# Design review: an antibody Fv against Acinetobacter TonB

Target, Acinetobacter protein TonB: MQKQTAETTQKSTQQNTSVPEEKFDVSNYKPANKAPPKYPEQALDRRLEGDCTIAYTVNAQGRVENPKAQGDCHPLFVRPALQAAKQFQYQPRKVNGQAVAVQNVKNTFQFRLAGAS

Starting Fv: VH: DVQLQESGPSLVKPSQTLSLTCSVTGDDIDYMPSSWIRKFPGNRLEYMGYVLNEEIKSYNPSLKSRISITRDTSKNQYYLDLNSVTTEDTATYYCANLFEGYWGQGTLVTVSA VL: DIVLTQSPATLSVTPGNSVSLSCRASQSVGFFFHWYQQKSHESPRLLIKYADTLDSGIPSRFRGRGRGTRFRLSINSVETEDFGMYFCQQMNSKYLTFGGGTKLEIK

The site on TonB combines helices and loops. P75, L76, V78 and L82 form a hydrophobic helical patch, bordered by R79, Q83 and K86. The loop from N66 to G71 offers backbone hydrogen-bonding groups, while Q42, R46 and L48 lie toward the antibody's light chain.

Binder residues carry HC for the heavy chain or LC for the light chain, and unprefixed residues belong to TonB. Numbering is sequential along each chain and follows no antibody scheme. Each design is built on the best one so far, the incumbent, and compared with it. All structures and outcomes here are computed, with nothing measured in a lab.

## HC D30E

HC D30, in CDR-H1, only grazes TonB L82 and K86. With glutamate in its place, predicted binding stays about where it was.

The longer side chain forms a salt bridge with K86. An exposed ion pair may earn little more than it costs in lost hydration. The starting Fv remains the incumbent.

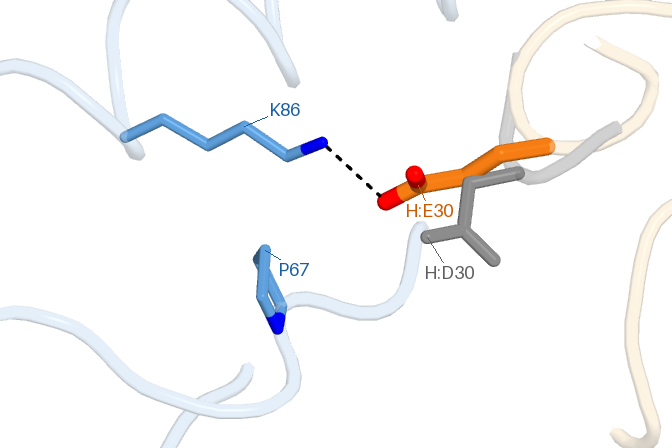
HC D30E beside TonB P67 and K86, with the old side chain gray, the new one orange and target residues blue. Only one of the repeated predictions is pictured each time, with dashes for its possible hydrogen bonds; the text counts only contacts that most of the models share.

## HC Y50G

HC Y50, in CDR-H2, makes marginal contact with TonB P75. The substitution to glycine enhances predicted affinity, and this design becomes the incumbent.

HC G50 has no stable target contact. HC E55 loses its packing against Q70, HC I56 loses A69, and HC R71 comes near the like-charged K68. None of these changes explains the gain. Removing the ring may let neighboring loops settle differently, and HC D30 does form a salt bridge with K86 in this design.

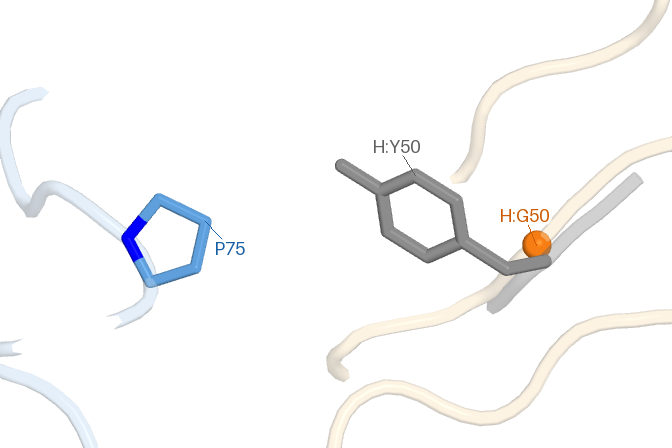
HC Y50G beside TonB P75.

## HC D30T

Threonine replaces HC D30, now the salt-bridge partner of TonB K86. Modelled binding deteriorates sharply versus the incumbent.

The variant has no reliable binding pose. Threonine is short, branched and neutral, so it probably gives up the charge pair without reaching anything in exchange. Aspartate stays.

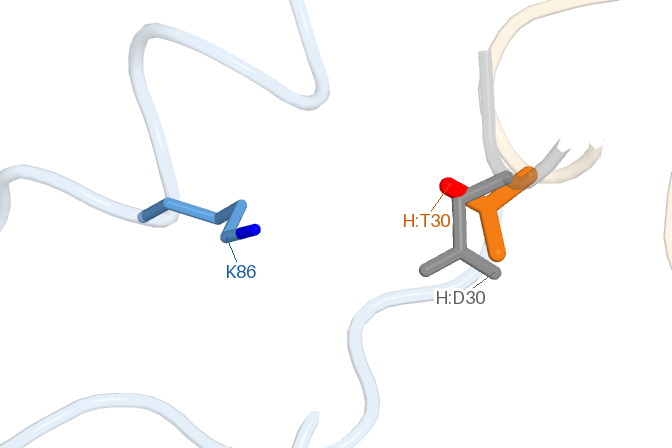
HC D30T beside TonB K86.

## HC D27E + HC Y31F + LC Y50G

In CDR-H1, HC D27 pairs with TonB R79, while HC Y31 lies along R79, L82, Q83 and K86 and hydrogen-bonds to K86. LC Y50, in CDR-L2, rests against Q42 and makes a backbone hydrogen bond with R46. The prediction for changing all three is severely impaired binding.

The complex is too uncertain to read contacts from. Lengthening the acid, deleting the HC Y31 hydroxyl and removing the LC Y50 ring could each contribute, but their effects cannot be separated. None is kept.

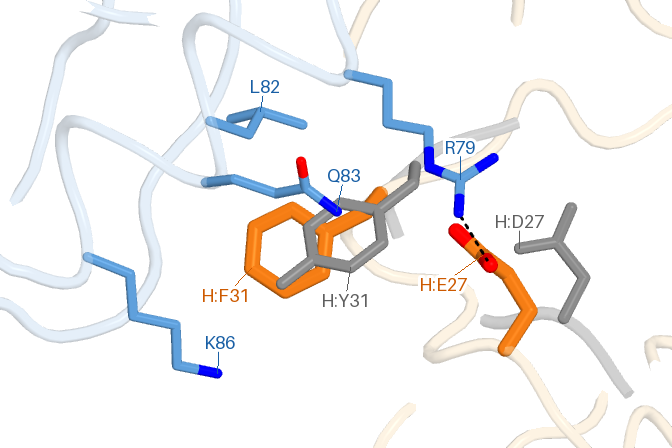
HC Y31F + HC D27E with TonB R79, L82, Q83 and K86.

## HC D27E + HC I56N + LC Y50T

This design again alters HC D27, the partner of TonB R79, and LC Y50, beside Q42 and R46. It also puts asparagine in place of HC I56, a CDR-H2 residue resting on Q70. My read of the prediction is a large loss in affinity.

No dependable pose emerges, and the incumbent stands. HC Y31 is intact here, so preserving its hydroxyl is not enough to protect against these other changes. A mispositioned carboxylate and reduced packing are both plausible causes.

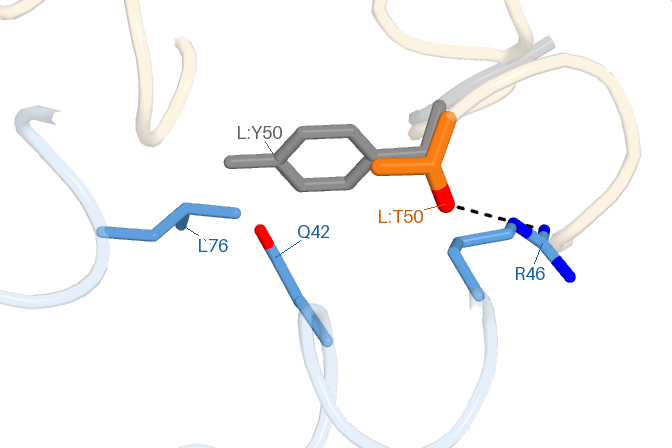
LC Y50T with TonB Q42, R46 and L76.

## HC N53Q + HC I56K + LC Y50K

HC N53, in CDR-H2, contacts TonB K68 and hydrogen-bonds to the A69 backbone. It is lengthened to glutamine, while lysines replace HC I56, next to Q70, and LC Y50, next to Q42 and R46. The combination greatly weakens predicted binding and is dropped.

The Fv cannot be placed with confidence. New positive charges near K68 and R46 may be repelled, and the longer amide may overshoot its backbone partner.

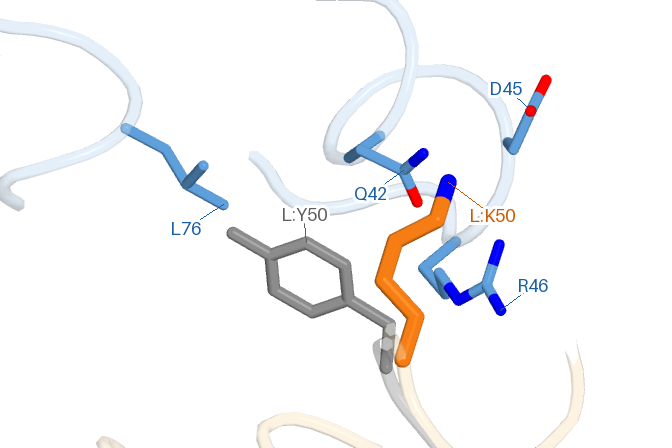
LC Y50K, with the variant laid onto the earlier design's pose, near TonB Q42, D45, R46 and L76.

## HC I56M

Here HC I56, packed against TonB Q70, changes alone. With methionine, computed binding gets worse.

HC M56 only brushes Q70 and C73. HC R71 is no longer close to K68, but that does not rescue the design. A flexible, unbranched chain probably fits this loop less snugly than a branched one. Isoleucine stays.

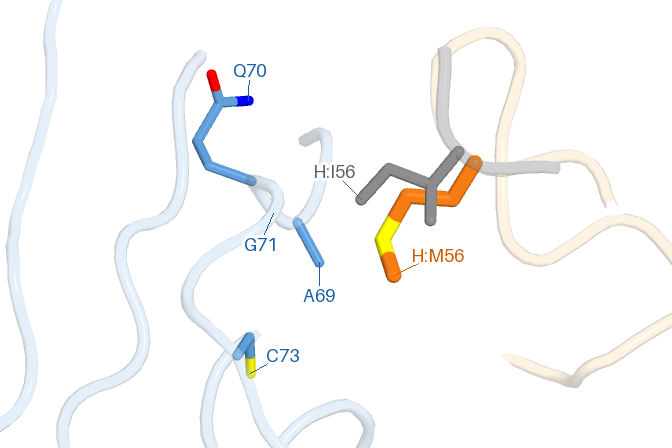
HC I56M with TonB A69, Q70, G71 and C73.

## HC N53L + HC F99R + LC Y50H

HC N53 bonds to the TonB A69 backbone, HC F99 in CDR-H3 sits against P75, and LC Y50 meets Q42 and R46. Together these substitutions strongly reduce predicted affinity, so the incumbent is unchanged.

There is no trustworthy pose to inspect. Leucine cannot make the amide's hydrogen bond, arginine brings charge to a hydrophobic patch, and histidine offers a smaller ring. Any of these could matter.

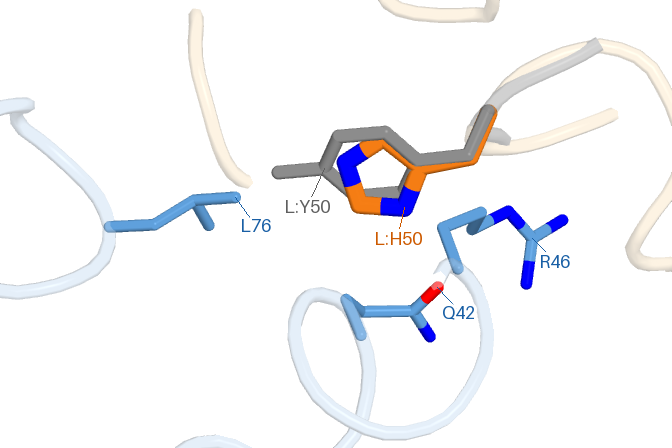
LC Y50H, with the variant overlaid on the earlier design's pose, near TonB Q42, R46 and L76.

## HC D27Y

HC D27, salt-bridged to TonB R79, becomes tyrosine. Predicted binding falls far below the incumbent's.

The binding pose becomes uncertain, and this time a single substitution is responsible. The likely cause is loss of the charge pair, possibly compounded by the ring's bulk. Aspartate is retained.

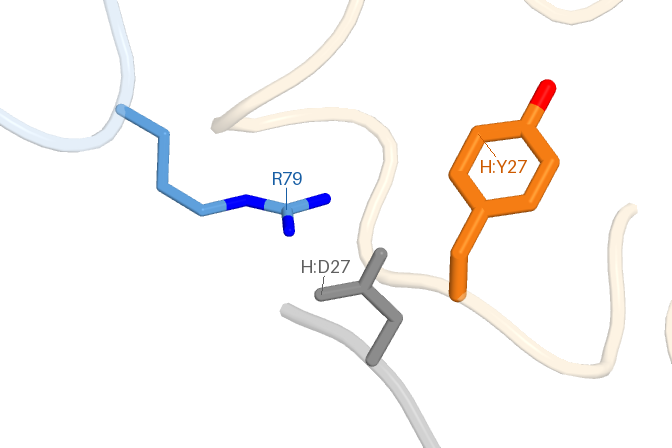
HC D27Y beside TonB R79.

## HC D30Y + HC I56L + LC D55E

HC D30 pairs with TonB K86, HC I56 contacts Q70, and LC D55, in CDR-L2, has no consistent target contact. The computed result is improved binding, and all three substitutions enter the incumbent.

HC Y30 trades the salt bridge for a hydrogen bond to the P67 backbone and packing against L82. HC L56 spreads across A69, Q70 and G71, and HC R71 is no longer near K68. LC E55 still makes no steady contact. The HC changes are the likelier contributors, though neither is tested alone.

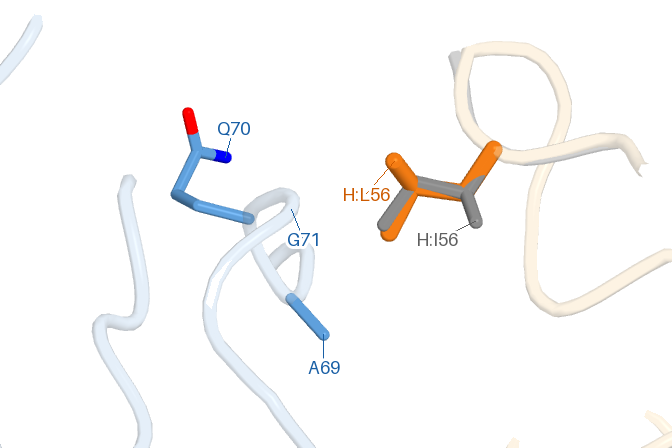
HC I56L with TonB A69, Q70 and G71.

## HC Y31E + HC P33G + LC K49L

HC Y31 covers TonB R79, L82, Q83 and K86. HC P33, in CDR-H1, just reaches P75, and the framework residue LC K49 skims Q42 and R46. The prediction points to a loss in affinity, and the set is dropped.

HC E31 forms salt bridges with R79 and K86 and a hydrogen bond with Q83, but its packing narrows to R79 and L82. HC E100 also pairs with R79. HC G33 loses touch with the target, and LC L49 only grazes Q42. The added ion pairs apparently fail to offset the costs, which may include lost aromatic surface and a looser loop.

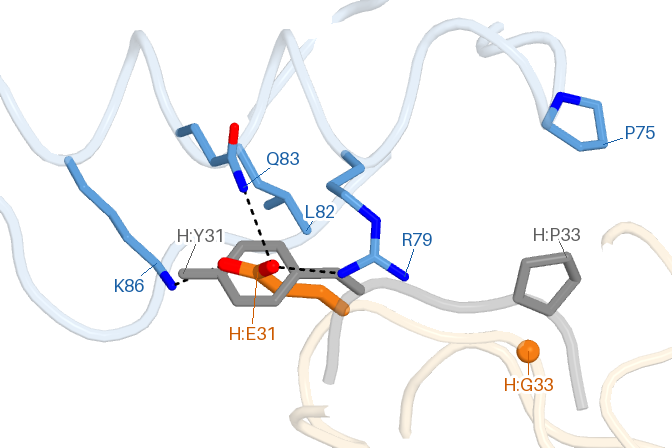
HC Y31E + HC P33G with TonB P75, R79, L82, Q83 and K86.

## LC D52S

LC D52, in CDR-L2, forms a salt bridge with TonB R46. Changing it to serine has essentially no effect on predicted binding.

LC S52 scarcely reaches R46. The bridge therefore seems dispensable, perhaps because LC F31, LC Y50 and LC T53 also engage that arginine. The incumbent keeps aspartate.

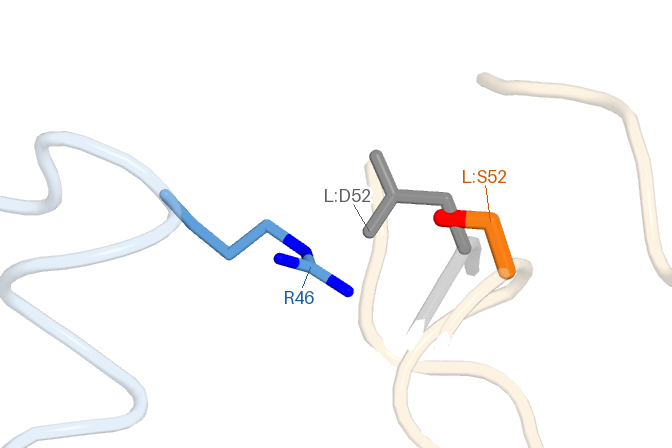
LC D52S beside TonB R46.

## HC Y30R

HC Y30 hydrogen-bonds to the TonB P67 backbone and leans on L82. With arginine there, expected binding gets much worse.

HC R30 loses the hydrogen bond and keeps only a glancing contact with L82. Its charge may also be unwelcome near K86. This position seems to accept an acid that pairs with K86 or a tyrosine that spans loop and helix, and neither arginine nor threonine fills either role. Tyrosine stays.

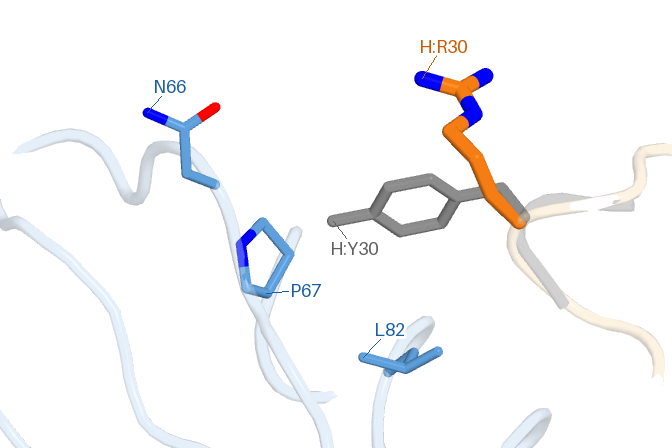
HC Y30R with TonB N66, P67 and L82.

## HC P33V

HC P33 sits at the edge of contact with TonB P75. The substitution to valine enhances modelled affinity and is carried into the incumbent.

HC V33 now packs against P75. Its small, branched hydrophobic side chain probably fills space that proline leaves open, and freeing the backbone from proline's ring may help too.

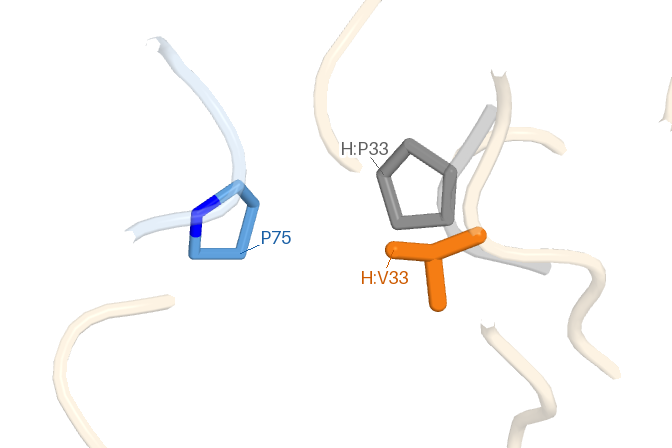
HC P33V beside TonB P75.

## HC L52I

HC L52, in CDR-H2, lies against TonB V78. With isoleucine, predicted binding holds about steady versus the incumbent.

HC I52 keeps the V78 contact, and HC L56 picks up packing on A69 without evident benefit. Either isomer appears to supply enough hydrophobic surface. Leucine is retained.

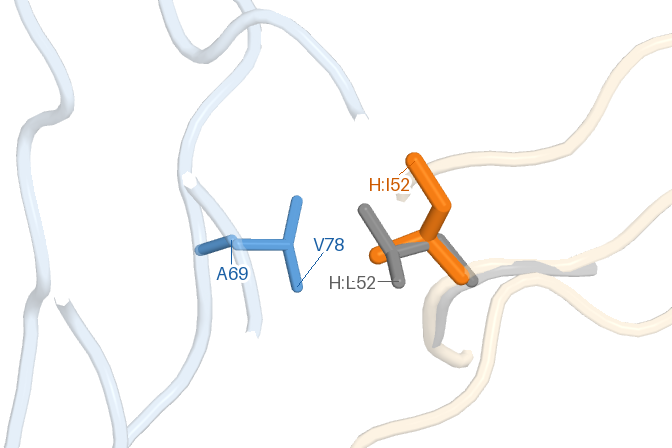
HC L52I with TonB A69 and V78.

## HC V33F + LC N92K + LC Y95V

HC V33 rests on TonB P75, while LC N92 and LC Y95, both in CDR-L3, have no persistent target contact. The computed outcome is impaired binding, and the incumbent stands.

HC F33 still meets P75, and neither new LC residue engages the target steadily. HC L52 gains contact with P75, HC F99 gains H74, and HC E55 pairs with K68, but LC Y50 loses its backbone hydrogen bond with R46. The larger ring may shift the interface, although indirect effects from CDR-L3 cannot be excluded.

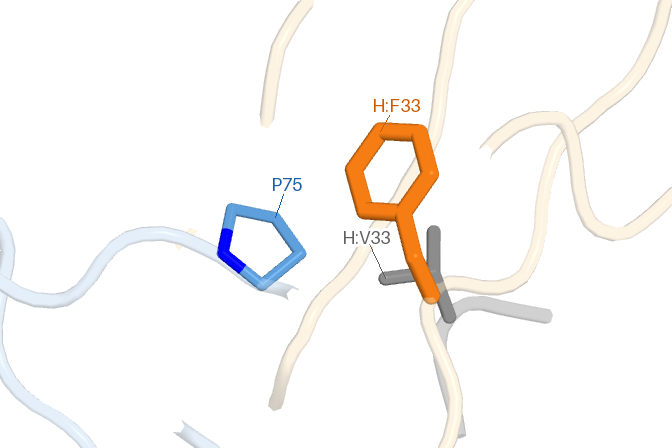
HC V33F beside TonB P75.

## The resulting design

The best design carries HC D30Y + HC P33V + HC Y50G + HC I56L + LC D55E. It is predicted to bind far better than the starting Fv, and its interface is modelled with confidence.

Final Fv: VH: DVQLQESGPSLVKPSQTLSLTCSVTGDDIYYMVSSWIRKFPGNRLEYMGGVLNEELKSYNPSLKSRISITRDTSKNQYYLDLNSVTTEDTATYYCANLFEGYWGQGTLVTVSA VL: DIVLTQSPATLSVTPGNSVSLSCRASQSVGFFFHWYQQKSHESPRLLIKYADTLESGIPSRFRGRGRGTRFRLSINSVETEDFGMYFCQQMNSKYLTFGGGTKLEIK

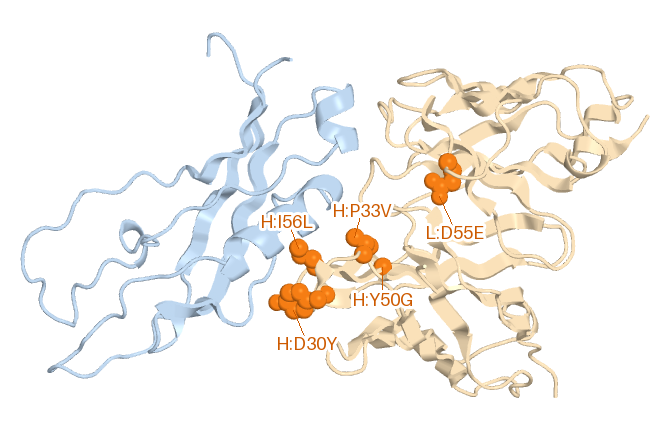
The whole final complex, with TonB pale blue, the Fv pale orange and side chains that differ from the start as orange spheres.

## What TonB wants from a binder

Along the basic helix, the predictions favor aspartate at HC 27 facing R79 and tyrosine at HC 31 lying between R79 and K86. Tyrosine at HC 30 links that helix to the P67 backbone, with an acid as a workable alternative.

On the hydrophobic patch, they favor valine at HC 33 and phenylalanine at HC 99 against P75, leucine or isoleucine at HC 52 against V78, and glycine over tyrosine at HC 50. The TonB loop is met by asparagine at HC 53, bonded to the A69 backbone, and a branched aliphatic residue at HC 56.

LC F31, LC F32 and LC Y50 provide aromatic cover around R46, L48 and L76. Every design replacing LC Y50 is predicted to bind far worse, but each has other substitutions, so keeping it is a precaution. The same caveat applies to HC N53, HC F99 and HC Y31.

The predictions argue against threonine or arginine at HC 30, tyrosine at HC 27, methionine at HC 56 and, less conclusively, new positive charge facing this basic site. They also give little reason to chase extra salt bridges: beyond the pairing with R79, they mostly favor close-fitting packing and hydrogen bonds to the TonB backbone.